User: The target is a DUF4286 family protein from Polaromonas.

Target sequence: MKDAGYFYVVKFWVAPEGKTALMKWLADGHVAEVVSQPGFLWCRQLDLRQKDDKGWEAHSMIYGIESRAAFERYSADTALAAKFVEQRKSFVQFMRIERWDAPVVAAYDRPA

Starting antibody Fv, numbered sequentially along each chain: VH: EVQLVESGGGLVQPGRSLRLSCAASGFIFGLFNMHWVRQAPGKGLEWVSGIEFEYGDTDYADSVKGRFTISRDNAKNSLYLQMNSLRAEDTALYYCAKQRFPVSTRNPGLDYWGQGTLVTVSS VL: DIQMTQSPSSLSASVGDRVTITCRASQSIGSYLNWFQHKPGKAPKLLIYGADILQSGVPSRFSGSGSGTDFTLTISSLQPEDFATYYCQQSRGILLRTFGQGTKLEIK

In silico complex, binder last:
């Protein structure tokens, strides 16, 4: 697995009413499409095992990316963003999304 | 080319209402959070209000909460600010501003601004 | 509520000088700090976002640094067109923004 120089992190909360549709959308092509963007390397989907005040489940997507430039190119693609917005339109009211991006400034591996 | 053109400013008496408009072009308007920012004479920039593109959530500075209402019409590529119960301290140049990118909910700043529309609240 | 305090409030400098403006947040805002340039009669212009990322079209003499509560805007070699008022702004929340009070940069 290629080391990432940059991380894109999506945290989302989902109500029971939207969970099936959201997880299907992620699994049935959305994550694969994002990871296929130039300079994207991999994704890890996390069940955070927490709920918010409304009982909405917390989950995270962590994308490993080669560089900040690759993330900026992805984040500037408004046609792709419009496509994703349209795809989630029927269930997005049952979720909330927060996003972060950050460079990797140090990596620590198990000592040899 | 991104353009934001504010209109609807003018001279109004205290206690009256005014509605500002911002016409947007050069980008997919419905993908972006939008904001109003003002500058009173001799003062610094003050954030007034914002509207989130996907959920429609709104937020307001304490100084205007309960009196001002932000709204948008994505079919018309337009942002609005309804200003009720106007006060002398609301006198300012009002800017429309675009948030930088829709997938980052916290961190691109306000990358394009209009030239502003002047609101004067005076007896 | 997050309050933003800029220092200095005003500054006189000559063309070619290195200029430093600081901004302090009342609580941690991570890297969610933006810098704007504002000239009389013009719209504000975004210079830097994410504390240290230069906006497209902004000259490389501008740079930003900092994280948490303490942030700096630096102009490495001041040019005549750089005389303006500069604002920091926190953007930690989804919508709420807070500007600093501004720093007026004047020709000496």
């Amino acid at each position: 697995m290629k080391d990432a120089g940059y991380f894109y992190v999506v945290k989302f909360w989902v109500a029971p009413e939207g969970k099936t549709a959201l997880m299907k959308w992620l699994a049935d092509g959305h994550v694969a499409e994002v990871v296929s963007q130039p300079g994207f390397l991999w994704c890890r989907q996390l069940d955070l095992r927490q709920k918010d005040d409304k009982g909405w489940e917390a989950h995270s997507m962590i994308y490993g990316i080669e560089s900040r430039a690759a993330f900026e190119r992805y984040s500037a693609d408004t046609a792709l963003a419009a496509k994703f917005v349209e795809q989630r339109k029927s269930f997005v009211q049952f979720m909330r999304i927060e996003r972060w991006d950050a460079p990797v400034v140090a990596a620590y591996d198990r000592p040899a | 080319e991104v353009q934001l053109v504010e209109s609807g400013g003018g001279l109004v008496q205290p206690g009256r209402s005014l509605r500002l408009s911002c016409a947007a072009s050069g980008f997919i308007f419905g993908l972006f959070n939008m904001h109003w920012v003002r500058q009173a004479p001799g003062k610094g920039l003050e954030w007034v209000s914002g509207i989130e593109f996907e959920y429609g959530d709104t937020d307001y500075a304490d100084s205007v909460k309960g009196r001002f209402t932000i709204s948008r019409d994505n079919a018309k590529n337009s942002l609005y600010l309804q200003m009720n119960s106007l006060r002398a301290e609301d006198t300012a140049l009002y800017y429309c501003a675009k948030q930088r990118f829709p997938v980052s909910t916290r961190n691109p700043g306000l990358d394009y601004w209009g030239q502003g529309t002047l609101v004067t609240v005076s007896s | 509520d997050i309050q933003m305090t800029q220092s200095p409030s005003s500054l006189s400098a000559s063309v070619g000088d290195r200029v430093t403006i600081t901004c302090r947040a009342s609580q941690s805002i991570g890297s969610y700090l933006n810098w704007f340039q504002h000239k009389p009669g013009k719209a504000p212009k975004l210079l830097i976002y994410g504390a240290d990322i230069l906006q497209s079209g902004v000259p490389s003499r501008f740079s930003g640094s900092g994280s948490g509560t303490d942030f700096t805007l630096t102009i490495s070699s001041l040019q005549p067109e750089d005389f303006a008022t500069y604002y920091c702004q926190q953007s930690r929340g989804i919508l709420l923004r807070t500007f600093g009070q501004g720093t007026k940069l004047e020709i000496k």

Reply: All structures and binding outcomes here come from prediction, not measurement.

User: What does G to S at light position 30 do? This CDR-L1 glycine has no lasting contact with the target.

Reply: The prediction is essentially unchanged, so the starting design remains the parent. Serine does not reach the target either. Elsewhere, heavy F101 and P102 gain contacts, while heavy Y55 loses a hydrogen bond to the target's backbone.

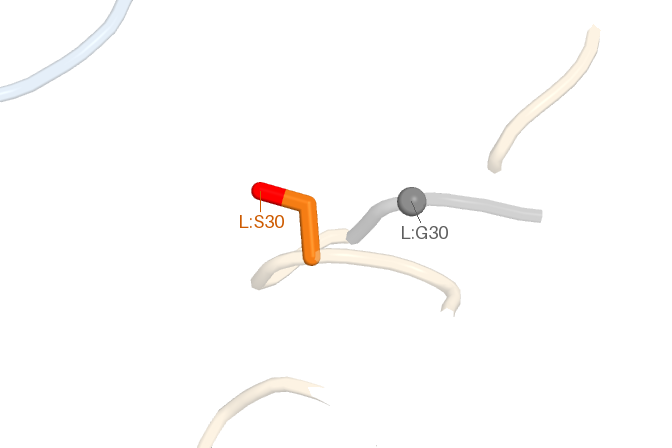
Light G to S at position 30, with the old residue gray and the new one orange; target residues, blue in these close-ups, are too distant to appear. The close-ups each come from a single predicted structure, whose polar contacts are dashed; the text follows the consensus of the predictions, so the two can differ.

User: How about F to P at heavy position 101, in CDR-H3? The ring rests against target S75 and A81.

Reply: It comes out level, and the parent stays. Proline only grazes target S75 and A76, which suggests that an aromatic ring is dispensable here.

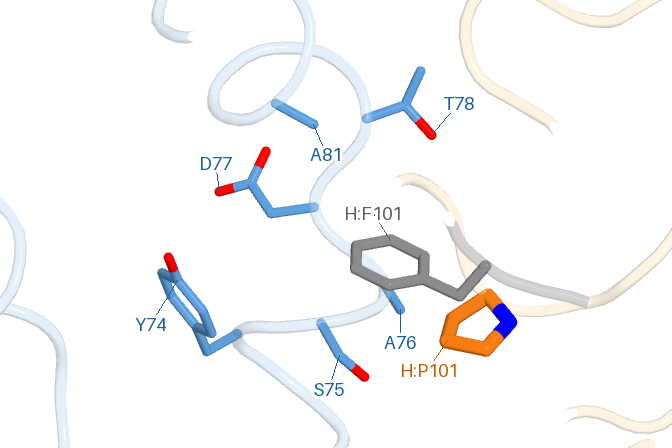
Heavy F to P at position 101, beside target Y74 through T78 and A81.

User: And Q to Y at light position 55? This CDR-L2 glutamine sits clear of the target.

Reply: That design comes out ahead in the prediction and becomes the parent. Tyrosine makes no steady contact either. However, heavy P102 now meets target A81, and light Y49 leans against target E72, while heavy R100 loses its salt bridge to E72. The benefit is probably indirect, perhaps through the positioning of neighboring loops.

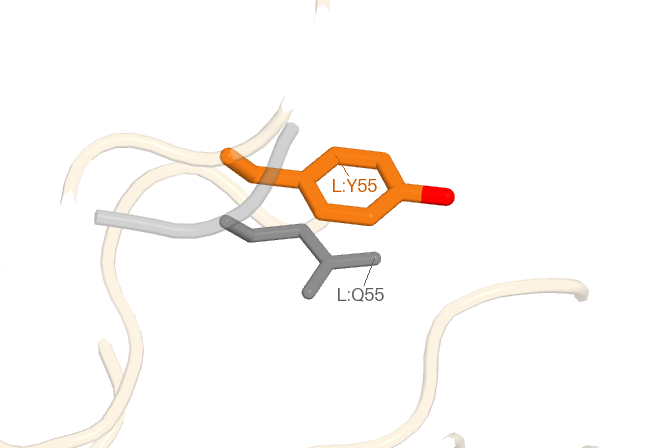
Light Q to Y at position 55, with no target residue close enough to show.

User: Heavy S104, in CDR-H3, touches target F71 and hydrogen-bonds to target D101. What about S to D at position 104?

Reply: There is no clear predicted change, and the mutation is not kept. Aspartate gives up both contacts, possibly repelled by the target's own aspartate, and heavy F32 leaves target T78. These interactions seem to contribute little.

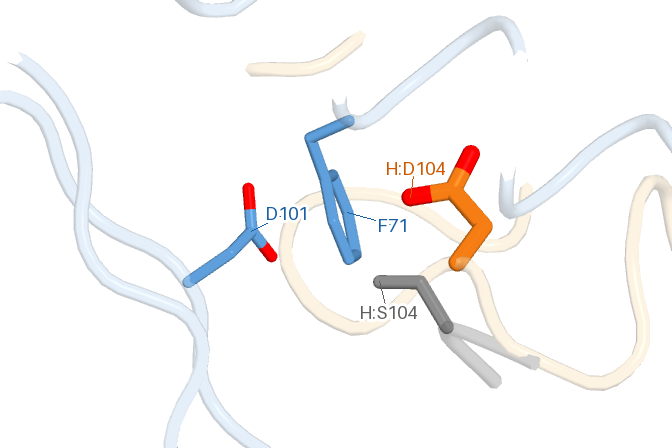
Heavy S to D at position 104, near target F71 and D101.

User: What happens with Y to F at light position 32? This CDR-L1 tyrosine just brushes target W100.

Reply: The result is a predicted loss. Phenylalanine holds no contact with the target. Since only the hydroxyl is removed, that group probably matters, though so faint a contact does not explain why.

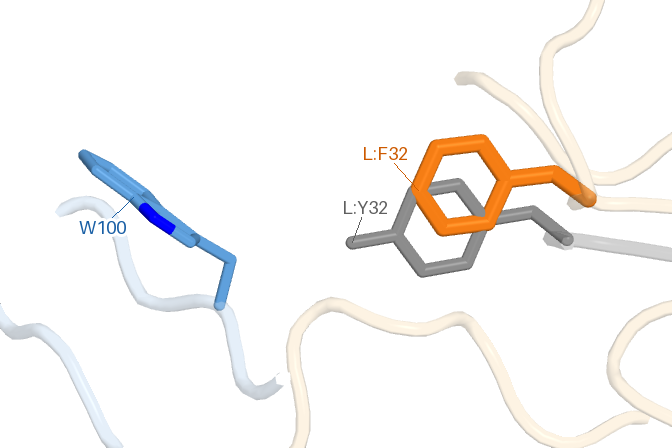
Light Y to F at position 32, near target W100.

User: Heavy E54, in CDR-H2, forms a salt bridge with target R88 and lies against target V92. What does E to D at position 54 do?

Reply: It falls far behind in the prediction. Aspartate keeps the salt bridge but no longer reaches V92, and heavy Y55 loses its hydrogen bond to the backbone of target M95. Charge alone is apparently insufficient. Glutamate's extra methylene may let it pair with R88 while keeping the loop seated.

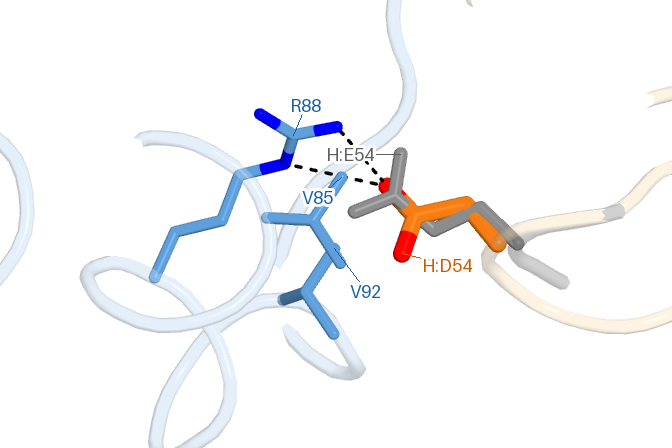
Heavy E to D at position 54, with target V85, R88 and V92.

User: How does F to R at heavy position 32 fare? This CDR-H1 residue sits against target T78.

Reply: A large predicted loss follows. Arginine hardly reaches T78. Heavy F101 gains contacts with target T78 and A81, but heavy P102 leaves A81, and light Y49 loses its hold on target E72. Replacing a hydrophobic ring with a long, charged side chain may unsettle the surrounding loops.

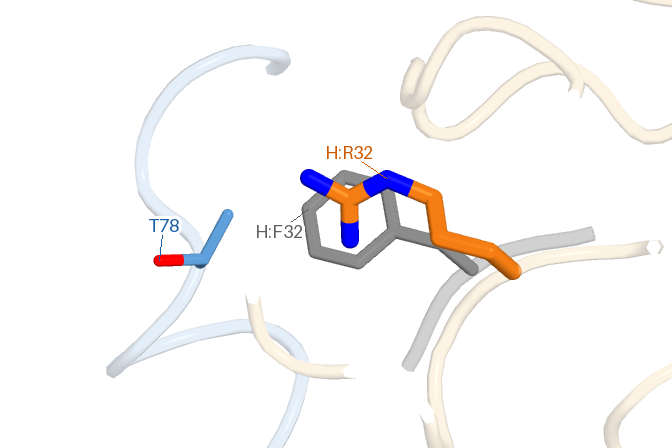
Heavy F to R at position 32, next to target T78.

User: What about E to F at heavy position 54, replacing the glutamate that contacts target R88 and V92?

Reply: This design comes out well behind the parent, a large predicted loss. Phenylalanine spreads across target V85, R88, K89 and V92, but it cannot form the salt bridge, and heavy F32 loses target T78. Together with the aspartate result, this suggests that the position needs both negative charge and reach.

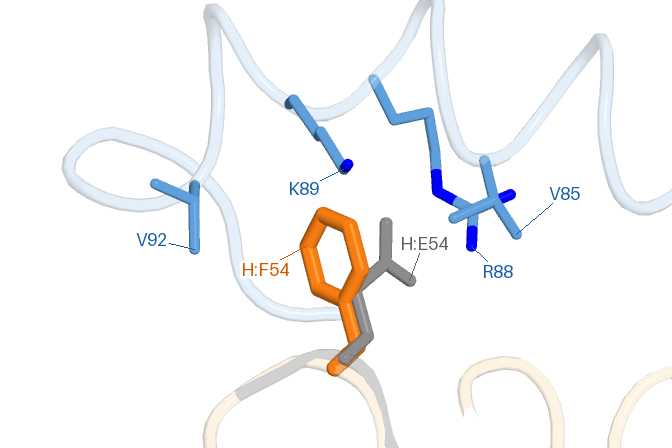
Heavy E to F at position 54, among target V85, R88, K89 and V92.

User: Heavy Y55, also in CDR-H2, nestles against target V92 and R96 and hydrogen-bonds to the backbone of target M95. What does Y to Q at position 55 give?

Reply: It gives a predicted loss. Glutamine hydrogen-bonds to the backbone of both V92 and M95, but the ring's packing disappears, as does a salt bridge between heavy D57 and target R96. Polar bonds seem unable to replace the broad aromatic surface, which may also hold R96 in place.

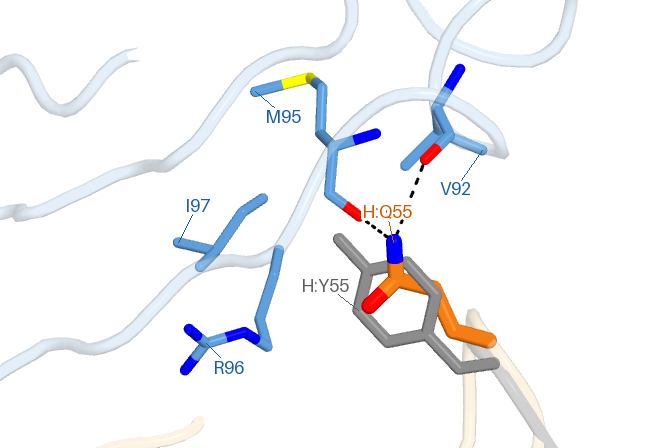
Heavy Y to Q at position 55, with target V92, M95, R96 and I97.

User: And Y to A at heavy position 55, replacing that same tyrosine?

Reply: Here the design ends up far behind in the prediction. Alanine makes none of the tyrosine's contacts, and heavy D57 again loses target R96. New contacts from heavy E54 and P102 do not compensate. Glutamine's smaller loss suggests that backbone hydrogen bonding has value, while tyrosine supplies both that and packing.

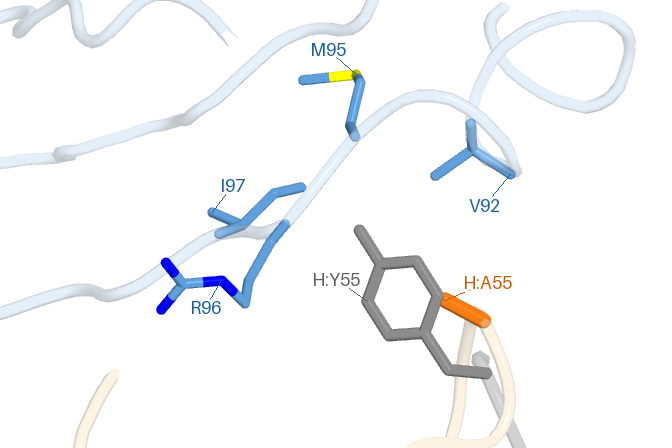
Heavy Y to A at position 55, with target V92, M95, R96 and I97.

User: What about Q to P at heavy position 99? This CDR-H3 glutamine has no persistent target contact.

Reply: A predicted gain makes this the new parent, with the light Y55 mutation carried along. Proline also stays off the target, but heavy R100 regains its salt bridge to target E72, and light Y32 hydrogen-bonds to the backbone of target D101. Heavy L31 and F32 lose target T78, and heavy V103 loses target S75. Proline restricts the backbone, so it may favor a loop shape that presents R100 well.

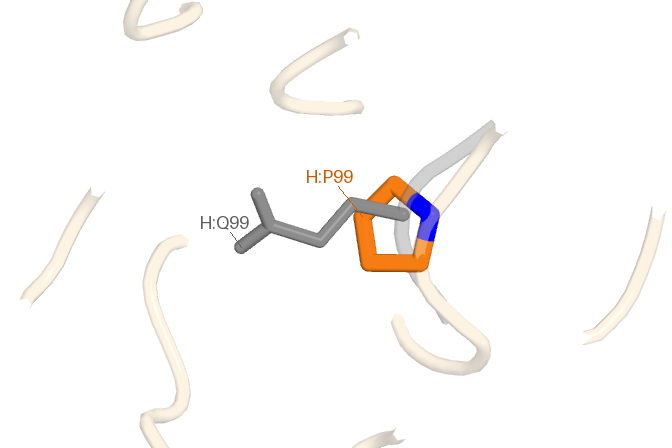
Heavy Q to P at position 99, with no target residue within drawing range.

User: Light L96, in CDR-L3, does not engage the target. What does L to G at position 96 change?

Reply: Very little changes in the prediction, so the parent stands. Glycine makes no contact either, and the leucine side chain appears unnecessary for this interface.

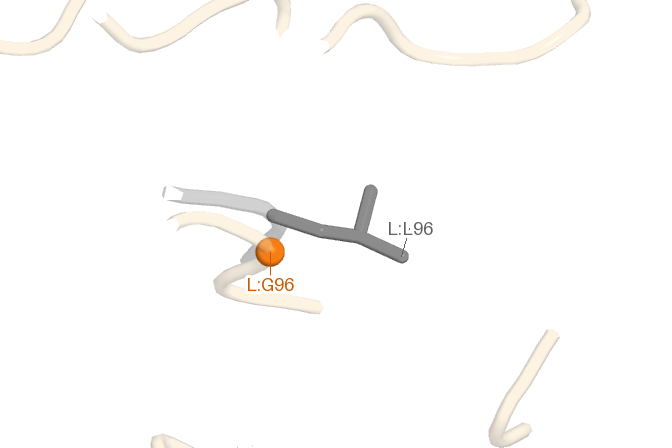
Light L to G at position 96, with no target residue near enough to draw.

User: And I to L at light position 94, another CDR-L3 residue without a steady target contact?

Reply: The design ties with the parent in the prediction and is set aside. Leucine likewise stays away from the target, as might be expected from a swap between such similar residues.

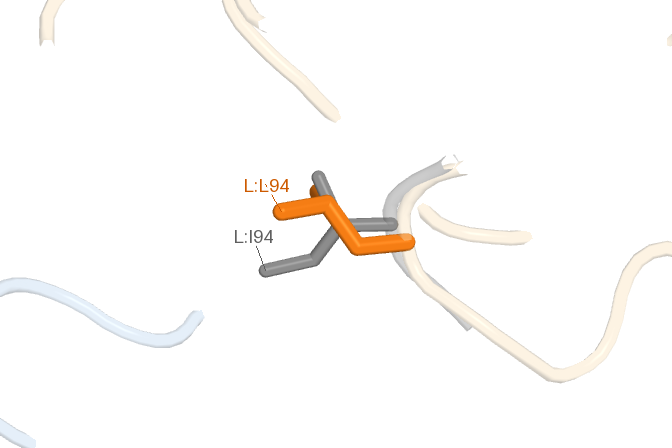
Light I to L at position 94, with no target residue in view.

User: How does G to S at light position 30 fare on the current parent? The glycine still has no target contact.

Reply: Again there is neither a predicted gain nor a loss, and glycine stays. Serine remains out of contact. Heavy L31 picks up target A81, while light Y32 loses its bond to the backbone of target D101, so that bond alone is unlikely to explain the benefit of heavy P99.

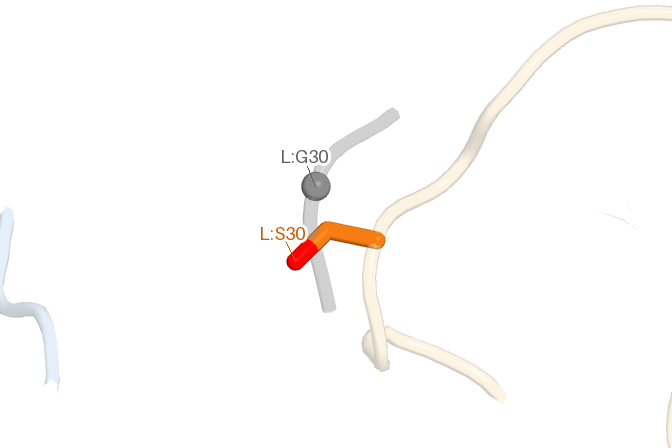
Light G to S at position 30, again with no target residue close enough to show.

User: Which design is best overall?

Reply: It combines Q to Y at light position 55 with Q to P at heavy position 99. It comes out far ahead of the start in the prediction, and its interface is modelled with confidence.

Final sequence: VH: EVQLVESGGGLVQPGRSLRLSCAASGFIFGLFNMHWVRQAPGKGLEWVSGIEFEYGDTDYADSVKGRFTISRDNAKNSLYLQMNSLRAEDTALYYCAKPRFPVSTRNPGLDYWGQGTLVTVSS VL: DIQMTQSPSSLSASVGDRVTITCRASQSIGSYLNWFQHKPGKAPKLLIYGADILYSGVPSRFSGSGSGTDFTLTISSLQPEDFATYYCQQSRGILLRTFGQGTKLEIK

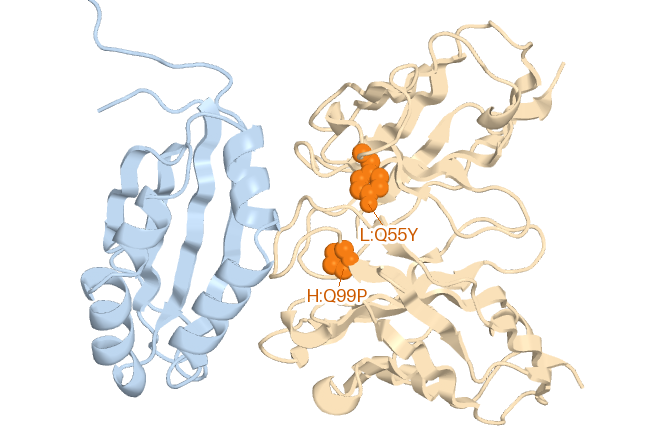
The final complex, with the target pale blue, the binder pale orange and the side chains that differ from the start as orange spheres.

User: What does this target want from a binder?

Reply: The predictions favor glutamate at heavy 54, with the charge and length to engage target R88 and V92. Beside it they favor tyrosine at heavy 55, which covers target V92, M95 and R96 and bonds to the M95 backbone. They also prefer phenylalanine to arginine at heavy 32, and tyrosine to phenylalanine at light 32.

Around these positions, the model places hydrophobic heavy L31 and F53 against target V85, pairs heavy D57 with target R96, and surrounds target E72 with heavy R100 and light Y49, though no mutation tests those residues directly. Heavy 101 and 104 and light 30, 94 and 96 tolerate the substitutions tried.

The predictions argue against shortening or neutralizing heavy E54, removing the ring of heavy Y55, or putting a positive charge at heavy 32. They favor keeping those side chains and adding tyrosine at light 55 and proline at heavy 99, which seem to help by shaping the loops that touch the target.